# Designing a minibinder for a Desulfovibrio carrier domain

The target comes from a carrier domain-containing protein of Desulfovibrio.

Target sequence: MRYDEISLKVREIVAHLFERDAATLSDDTLLMQDLPCESIDLLEVGVQLGATFHIFVDEERAFLRSLRYQLASAPDAAAFLREHYGHLDEARRQQLAAYYTDADGMALQSPLTLGDIAHWVEQALAATRQDA

Starting binder, 73 residues: NFDYDIANIYIDEARYIDLRGRLEELEEKYYRQYRASGEDDEAARERFERISRKLERYERRLERAYERSKEQQ

Computed backbone of the complex, before any changes:
Amino acid sequence: MRYDEISLKVREIVAHLFERDAATLSDDTLLMQDLPCESIDLLEVGVQLGATFHIFVDEERAFLRSLRYQLASAPDAAAFLREHYGHLDEARRQQLAAYYTDADGMALQSPLTLGDIAHWVEQALAATRQDA
Amino acid sequence: NFDYDIANIYIDEARYIDLRGRLEELEEKYYRQYRASGEDDEAARERFERISRKLERYERRLERAYERSKEQQ
Repeated sequence: MRYDEISLKVREIVAHLFERDAATLSDDTLLMQDLPCESIDLLEVGVQLGATFHIFVDEERAFLRSLRYQLASAPDAAAFLREHYGHLDEARRQQLAAYYTDADGMALQSPLTLGDIAHWVEQALAATRQDA
Repeated sequence: NFDYDIANIYIDEARYIDLRGRLEELEEKYYRQYRASGEDDEAARERFERISRKLERYERRLERAYERSKEQQ
């Protein structure tokens, strides 16, 4: 499946849940800030992603769950992100590292975007194809 | 938008049990957050009521999906 199709389906899933027009959403949409999203909404998004793409959804990586705590425990944030978040490009990984390094409060909202989810799905689907 | 309605997905018993457990954990988490905010906080009460309606709606749709899935067996 092409990335454009994946990104579109991810936007449609979220648009349906929040009763929005998918055309108003993009890869840059911040789930927690722009919708805004609650944990129950992410649970539903995860269920729908699994059903739509026929994959097991690793929500920890797909939704950046616990990422701030993971980075706080990592001696080398960049190496940790390369190893565990390889579906994100280098520029995005640098943004995430900087965000959590510059943010002192654990109350800061997750910087999760629709693009982060779509790239995770792309990687998950690519792994499924290699097993065929 | 029927293609993206959870009530229409297929779920087996193991998946249903997992999703029920996660829903119950979220219910407990949100209740604790609300209790921590104090009884006088109207904004916190309104948020908890809004989220509670979401939880109830999600639960009903999950139950419907599971019942329909059993009928397809």

The site on the target is mostly helical. It offers hydrophobic residues (I13, I40, L43, V47, A51), acidic ones (E12, E38, D41, E44, E59), and other polar or basic ones (K9, H16, S39, Q48, T52, R65). The binder meets it with an N-terminal loop and two helices.

Nothing here comes from an assay: all structures and binding effects are a model's predictions. Each step mutates the parent, meaning the best design so far, and mutation names always refer to the binder.

## Step 1: I6L

Q: Binder I6, in the loop, packs against target E44 and V47. Is I6L predicted to bind worse than the parent?

A: Yes, far worse, and the model cannot place the variant with confidence. Leucine is as large and hydrophobic as isoleucine but branches farther from the backbone, so shape probably matters here.

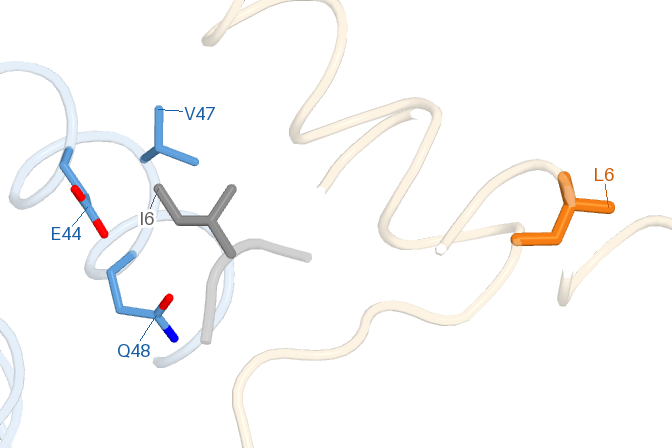
I6L overlaid on the parent's pose near target E44, V47 and Q48, with the old side chain gray, the new one orange and target residues blue. Dashes in these pictures mark polar contacts in a single prediction; the text goes by what most predictions agree on, which may be fewer bonds.

## Step 2: D5E and I6L

Q: Binder D5, also in the loop, grazes target H16 and Q48, while I6 rests on target E44 and V47. Would D5E with I6L be expected to bind more weakly or more strongly?

A: Much more weakly, most likely, and no reliable pose emerges. I6L does this alone, so we learn only that the longer acid does not rescue it.

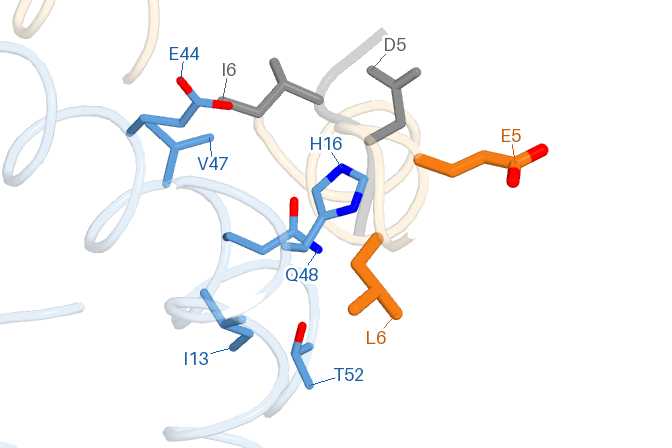
D5E and I6L overlaid on the parent's pose, with target H16, E44, V47 and Q48.

## Step 3: Y30F and R47Q

Q: Binder Y30, in helix 1, hydrogen-bonds to the target backbone at S39 and I40. Binder R47, in helix 2, forms a salt bridge with target E38. Does Y30F with R47Q help, hurt or make no difference?

A: It hurts predicted binding badly and leaves the pose uncertain. Phenylalanine lacks the hydroxyl and glutamine lacks the charge; either loss could be responsible.

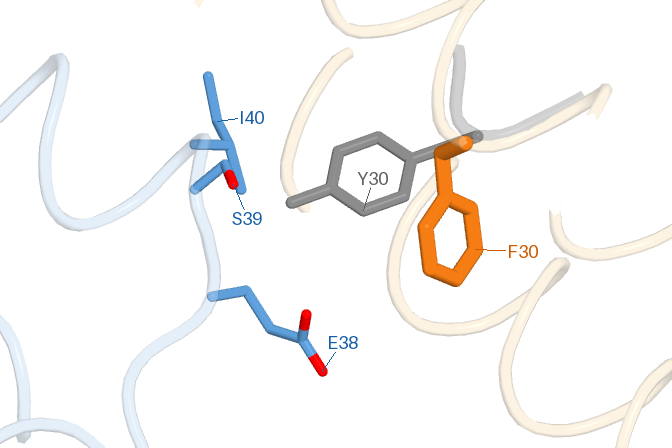
Y30F overlaid on the parent's pose beside target E38, S39 and I40.

## Step 4: Y4M

Q: Binder Y4, in the loop, hydrogen-bonds to target E12 and packs against E12, I13, H16 and Q48. What is the predicted outcome of Y4M?

A: A large reduction. Methionine still touches target I13 and H16 and makes a backbone hydrogen bond to Q48, but loses E12. A flexible chain seems a poor substitute for a broad ring with a polar tip.

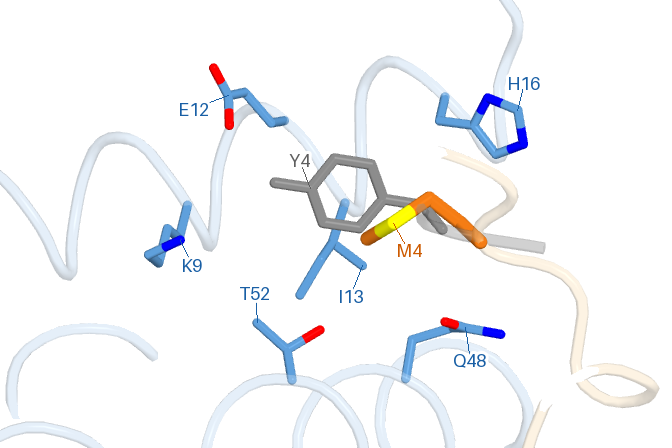
Y4M among target E12, I13, H16 and Q48.

## Step 5: I51L

Q: Binder I51, in helix 2, packs against target E38. Which is predicted to bind more strongly, I51L or the parent?

A: The variant appears stronger and becomes the parent. L51 also packs on target E38, while binder L26 loses touch with target L43, so the contacts do not explain the gain. Leucine's greater preference for helices may contribute.

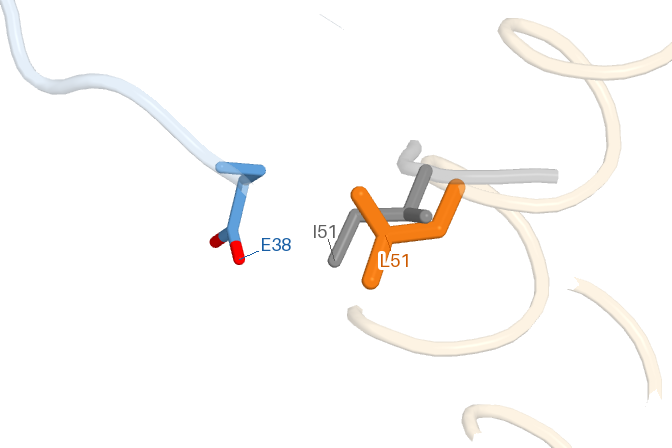
I51L beside target E38.

## Step 6: K29S and Y30H

Q: In helix 1, binder K29 hydrogen-bonds to target S39, and Y30 to the backbone of target I40. Would K29S with Y30H change predicted binding?

A: Yes, it becomes far weaker. Neither new residue keeps a steady contact with the target. Both can form hydrogen bonds, but both are shorter and probably out of reach. Their separate effects are unknown.

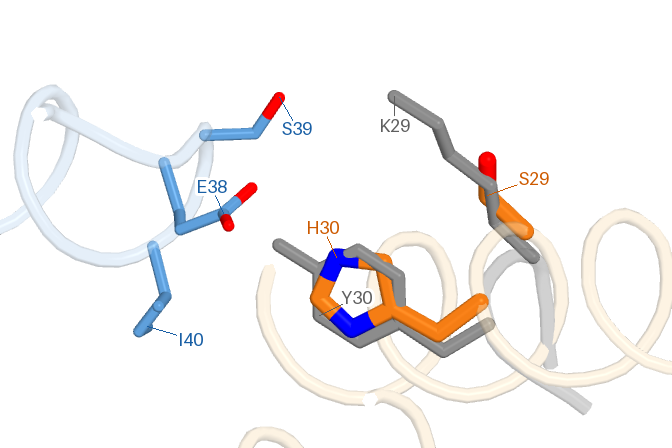
K29S and Y30H near target E38, S39 and I40.

## Step 7: Y58N

Q: Binder Y58, in helix 2, lies against target I40, L43 and E44. Is Y58N expected to bind worse than the parent?

A: Yes, far worse, with no dependable pose. Small, polar asparagine probably cannot cover the hydrophobic patch that the ring does.

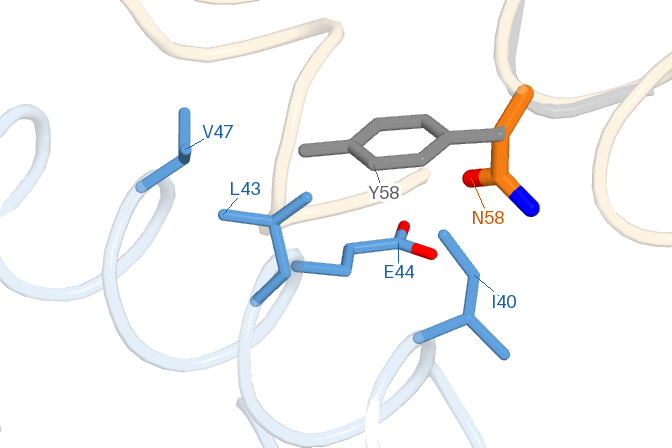
Y58N overlaid on the parent's pose at target I40, L43, E44 and V47.

## Step 8: D5E and R47E

Q: Binder D5 brushes target H16 and Q48, and binder R47 pairs with target E38. Would D5E with R47E weaken or strengthen predicted binding?

A: Weaken it greatly, most likely; the model settles on no clear placement. R47E would face target E38 with a like charge, which makes it the natural suspect, although D5E is not tested alone.

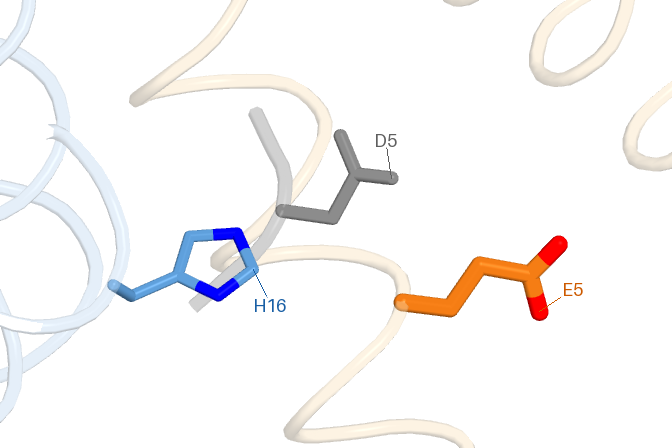
D5E overlaid on the parent's pose near target H16.

## Step 9: R47N and Y58N

Q: Binder R47 bridges to target E38, and Y58 covers target I40, L43 and E44. Is R47N with Y58N helpful, harmful or neutral?

A: Very harmful to predicted binding, and the pose is again unreliable. Y58N alone is enough for that, so the cost of R47N stays hidden.

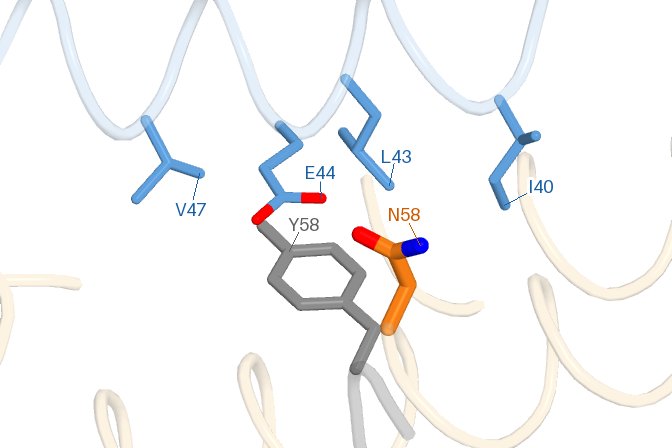
Y58N with target I40, L43, E44 and V47.

## Step 10: L26W and L51S

Q: Binder L26, in helix 1, packs on target S39 and I40, and binder L51 on target E38. What do L26W and L51S together do to predicted binding?

A: They reduce it sharply, leaving no trustworthy pose. Tryptophan may crowd the target, and serine may give up packing and helix stability, but the two cannot be separated here.

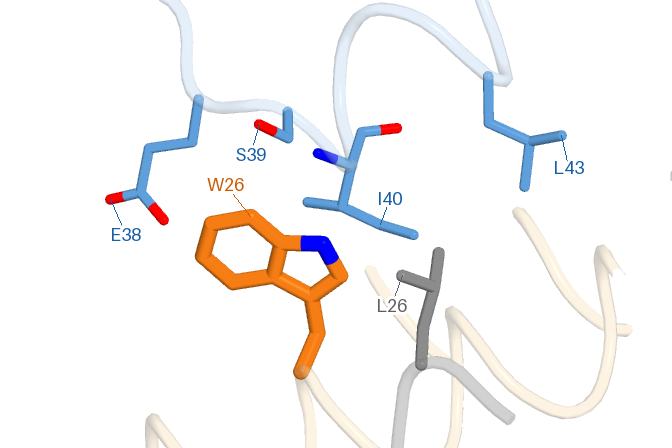
L26W near target E38, S39, I40 and L43.

## Step 11: I9V

Q: Binder I9, in the loop, packs against target A51. Which ranks higher in predicted binding, I9V or the parent?

A: Neither; they look equivalent, and the parent stays. Valine keeps target A51 and also touches target V47. A slightly smaller branched hydrophobe seems sufficient here.

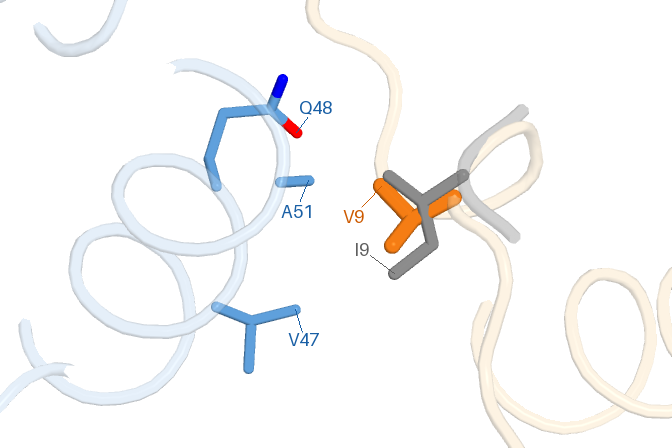
I9V beside target V47, Q48 and A51.

## Step 12: I6M

Q: Binder I6 sits against target E44 and V47. Would I6M be expected to bind any differently from the parent?

A: Yes, more weakly. Methionine keeps target E44 but loses V47. Elsewhere, binder Y58 leaves target L43 and gains hydrogen bonds to target D41 and E44. Together with I6L, this suggests that isoleucine's branch near the backbone suits this spot.

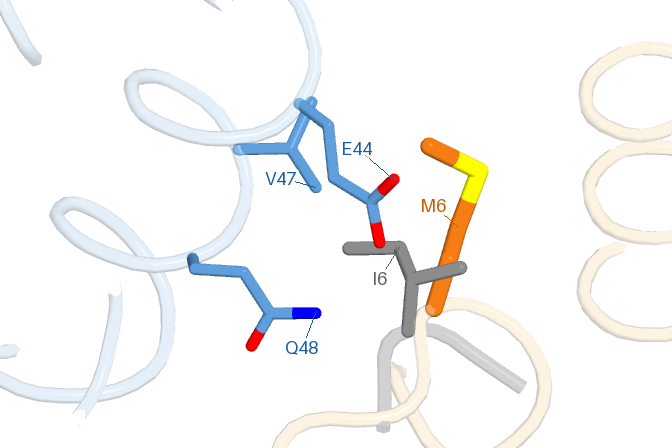
I6M near target E44, V47 and Q48.

## Step 13: F2M and D5N

Q: In the loop, binder F2 has no steady target contact, and D5 only skims target H16 and Q48. Is F2M with D5N predicted to bind worse?

A: Yes, it is worse. M2 now packs on target T52, and N5 skims the same residues as before. These contacts do not account for the drop, and they show that an added contact need not mean a better design.

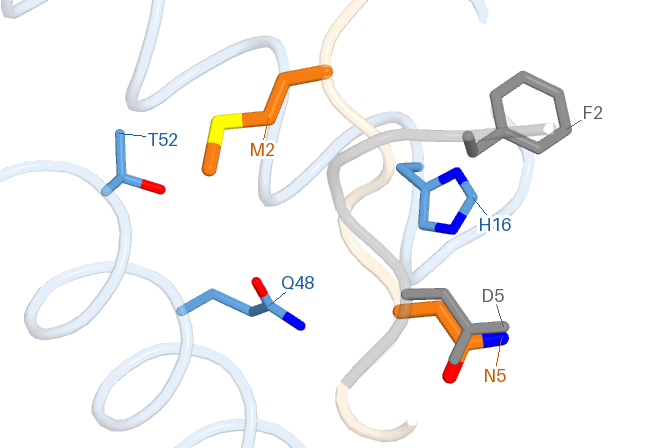
F2M and D5N near target H16, Q48 and T52, with the parent overlaid on the new pose.

## Step 14: R47Y and Y58W

Q: Binder R47 forms its salt bridge with target E38, and Y58 packs on target I40, L43 and E44. Would R47Y with Y58W be modelled as weaker or stronger?

A: Far weaker, most likely, and the variant cannot be positioned with confidence. Tyrosine removes the charge and tryptophan may be too bulky, but neither is isolated.

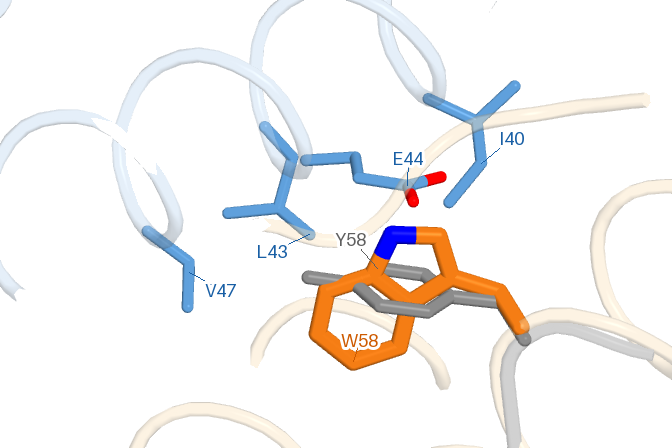
Y58W overlaid on the parent's pose at target I40, L43, E44 and V47.

## Step 15: R47V

Q: Binder R47 reaches the acidic side chain of target E38. Does R47V alone help, hurt or leave things unchanged?

A: It hurts predicted binding greatly. The binder adopts a different pose, in which its new valine only grazes the target's V47, Q48 and A51. The salt bridge may help fix the binder's orientation, which fits the poor showing of every variant lacking this arginine.

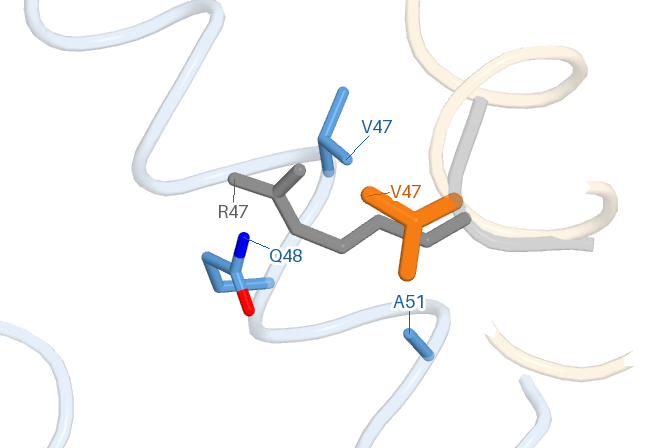
R47V near target V47, Q48 and A51, with the parent overlaid on the new pose.

## Step 16: L26I

Q: Binder L26 rests on target S39 and I40. What is the computed outcome of L26I?

A: A large reduction. The pose shifts, and isoleucine packs on target I40 and E44, losing S39. Branching next to the backbone may suit neither this helix nor the space against the target.

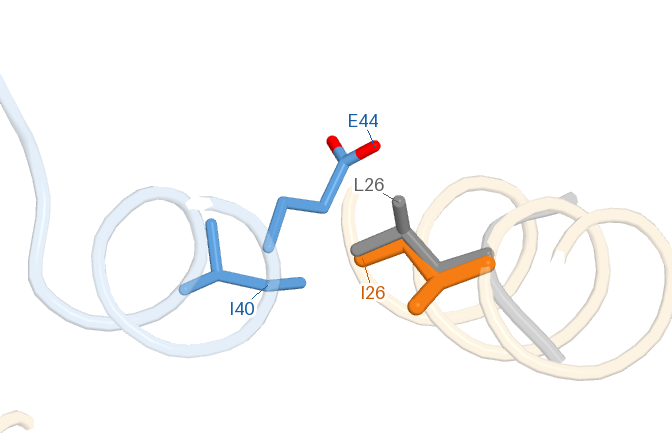
L26I near target I40 and E44, with the parent overlaid on the new pose.

## Step 17: K29S and Y58H

Q: Binder K29 hydrogen-bonds to target S39, and Y58 lies across target I40, L43 and E44. Which is expected to bind more strongly, K29S with Y58H or the parent?

A: The parent. S29 has no steady contact. H58 packs on target I40 and E44 and hydrogen-bonds to E44, but misses L43. The new bond apparently does not repay the losses, though either mutation could cause the decline.

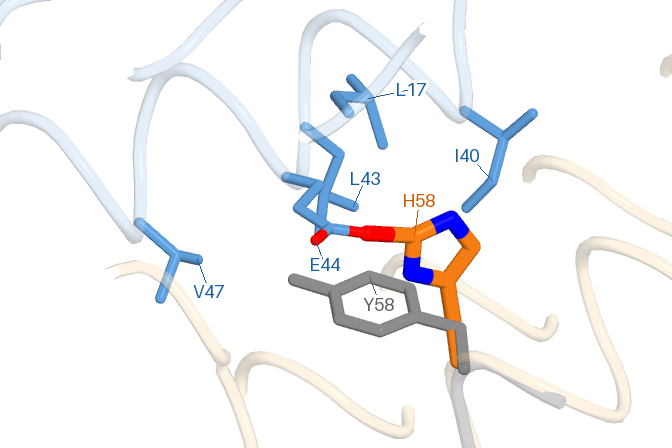
Y58H among target I40, L43, E44 and V47.

## Step 18: L55V and Y58F

Q: In helix 2, binder L55 packs on target I40, and Y58 on target I40, L43 and E44. Would L55V with Y58F alter predicted binding?

A: Yes, it becomes stronger, and this variant is the new parent. Both residues keep their partners, so the contacts alone do not explain why. A ring without a hydroxyl may suit the hydrophobic patch, or valine may fit more neatly against target I40; the credit belongs to the pair.

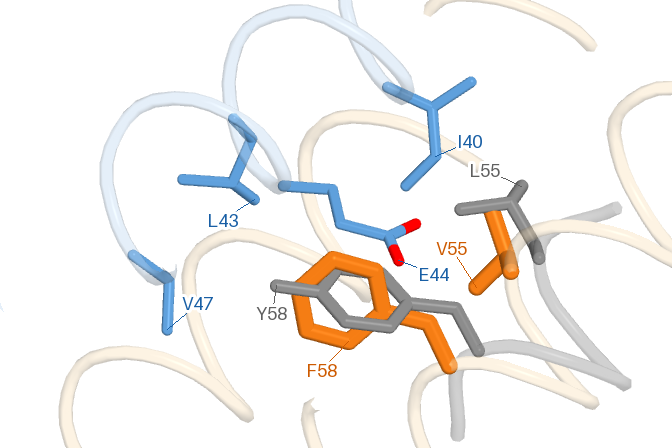
L55V and Y58F against target I40, L43, E44 and V47.

## Step 19: L23T

Q: Binder L23, in helix 1, packs against target L43. Is L23T predicted to bind worse than the parent?

A: No, it is about equivalent, and the parent is kept. Threonine makes only glancing contact with target I40 and L43, so close packing from this position seems dispensable.

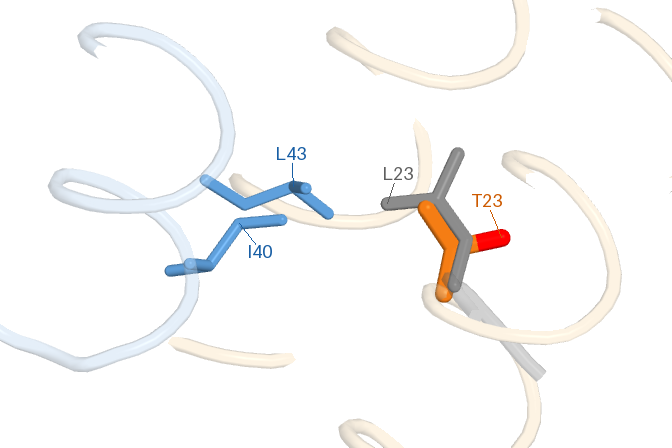
L23T near target I40 and L43.

## The resulting design

The best design carries I51L, L55V and Y58F, all in helix 2. It has a confidently modelled interface and is predicted to bind far better than the starting binder.

Final sequence: NFDYDIANIYIDEARYIDLRGRLEELEEKYYRQYRASGEDDEAARERFERLSRKVERFERRLERAYERSKEQQ

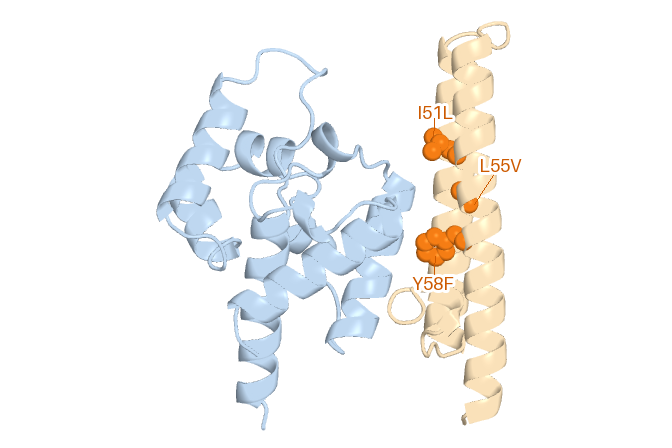
The whole final complex, with the target pale blue, the binder pale orange and the side chains that differ from the start as orange spheres.

## What this target wants from a binder

The predictions favor hydrophobic cover over target I40 and L43, supplied mainly by binder L26, V55 and F58. Position 26 does best with leucine, and position 58 with a six-membered aromatic ring, ideally phenylalanine paired with V55. Nearby, leucine is preferred to isoleucine at binder position 51.

Around that patch, they favor long polar side chains. Binder R47 pairs with target E38, while binder K29 and Y30 reach target S39 and the I40 backbone, although those two are only changed in combinations. Binder R22, K54 and R61 form salt bridges with target E59, D41 and E44 respectively, but their importance is untested.

In the loop, the predictions favor binder Y4 against target E12, I13, H16 and Q48, and binder I6 against target E44 and V47. There is some latitude at binder position 9, which accepts valine, and in helix 1 at position 23, which accepts threonine.

They argue against removing the binder's R47 or Y4, placing a small polar residue at position 58, and treating leucine and isoleucine as interchangeable: that swap is predicted to help at binder position 51 but to cost heavily at positions 6 and 26.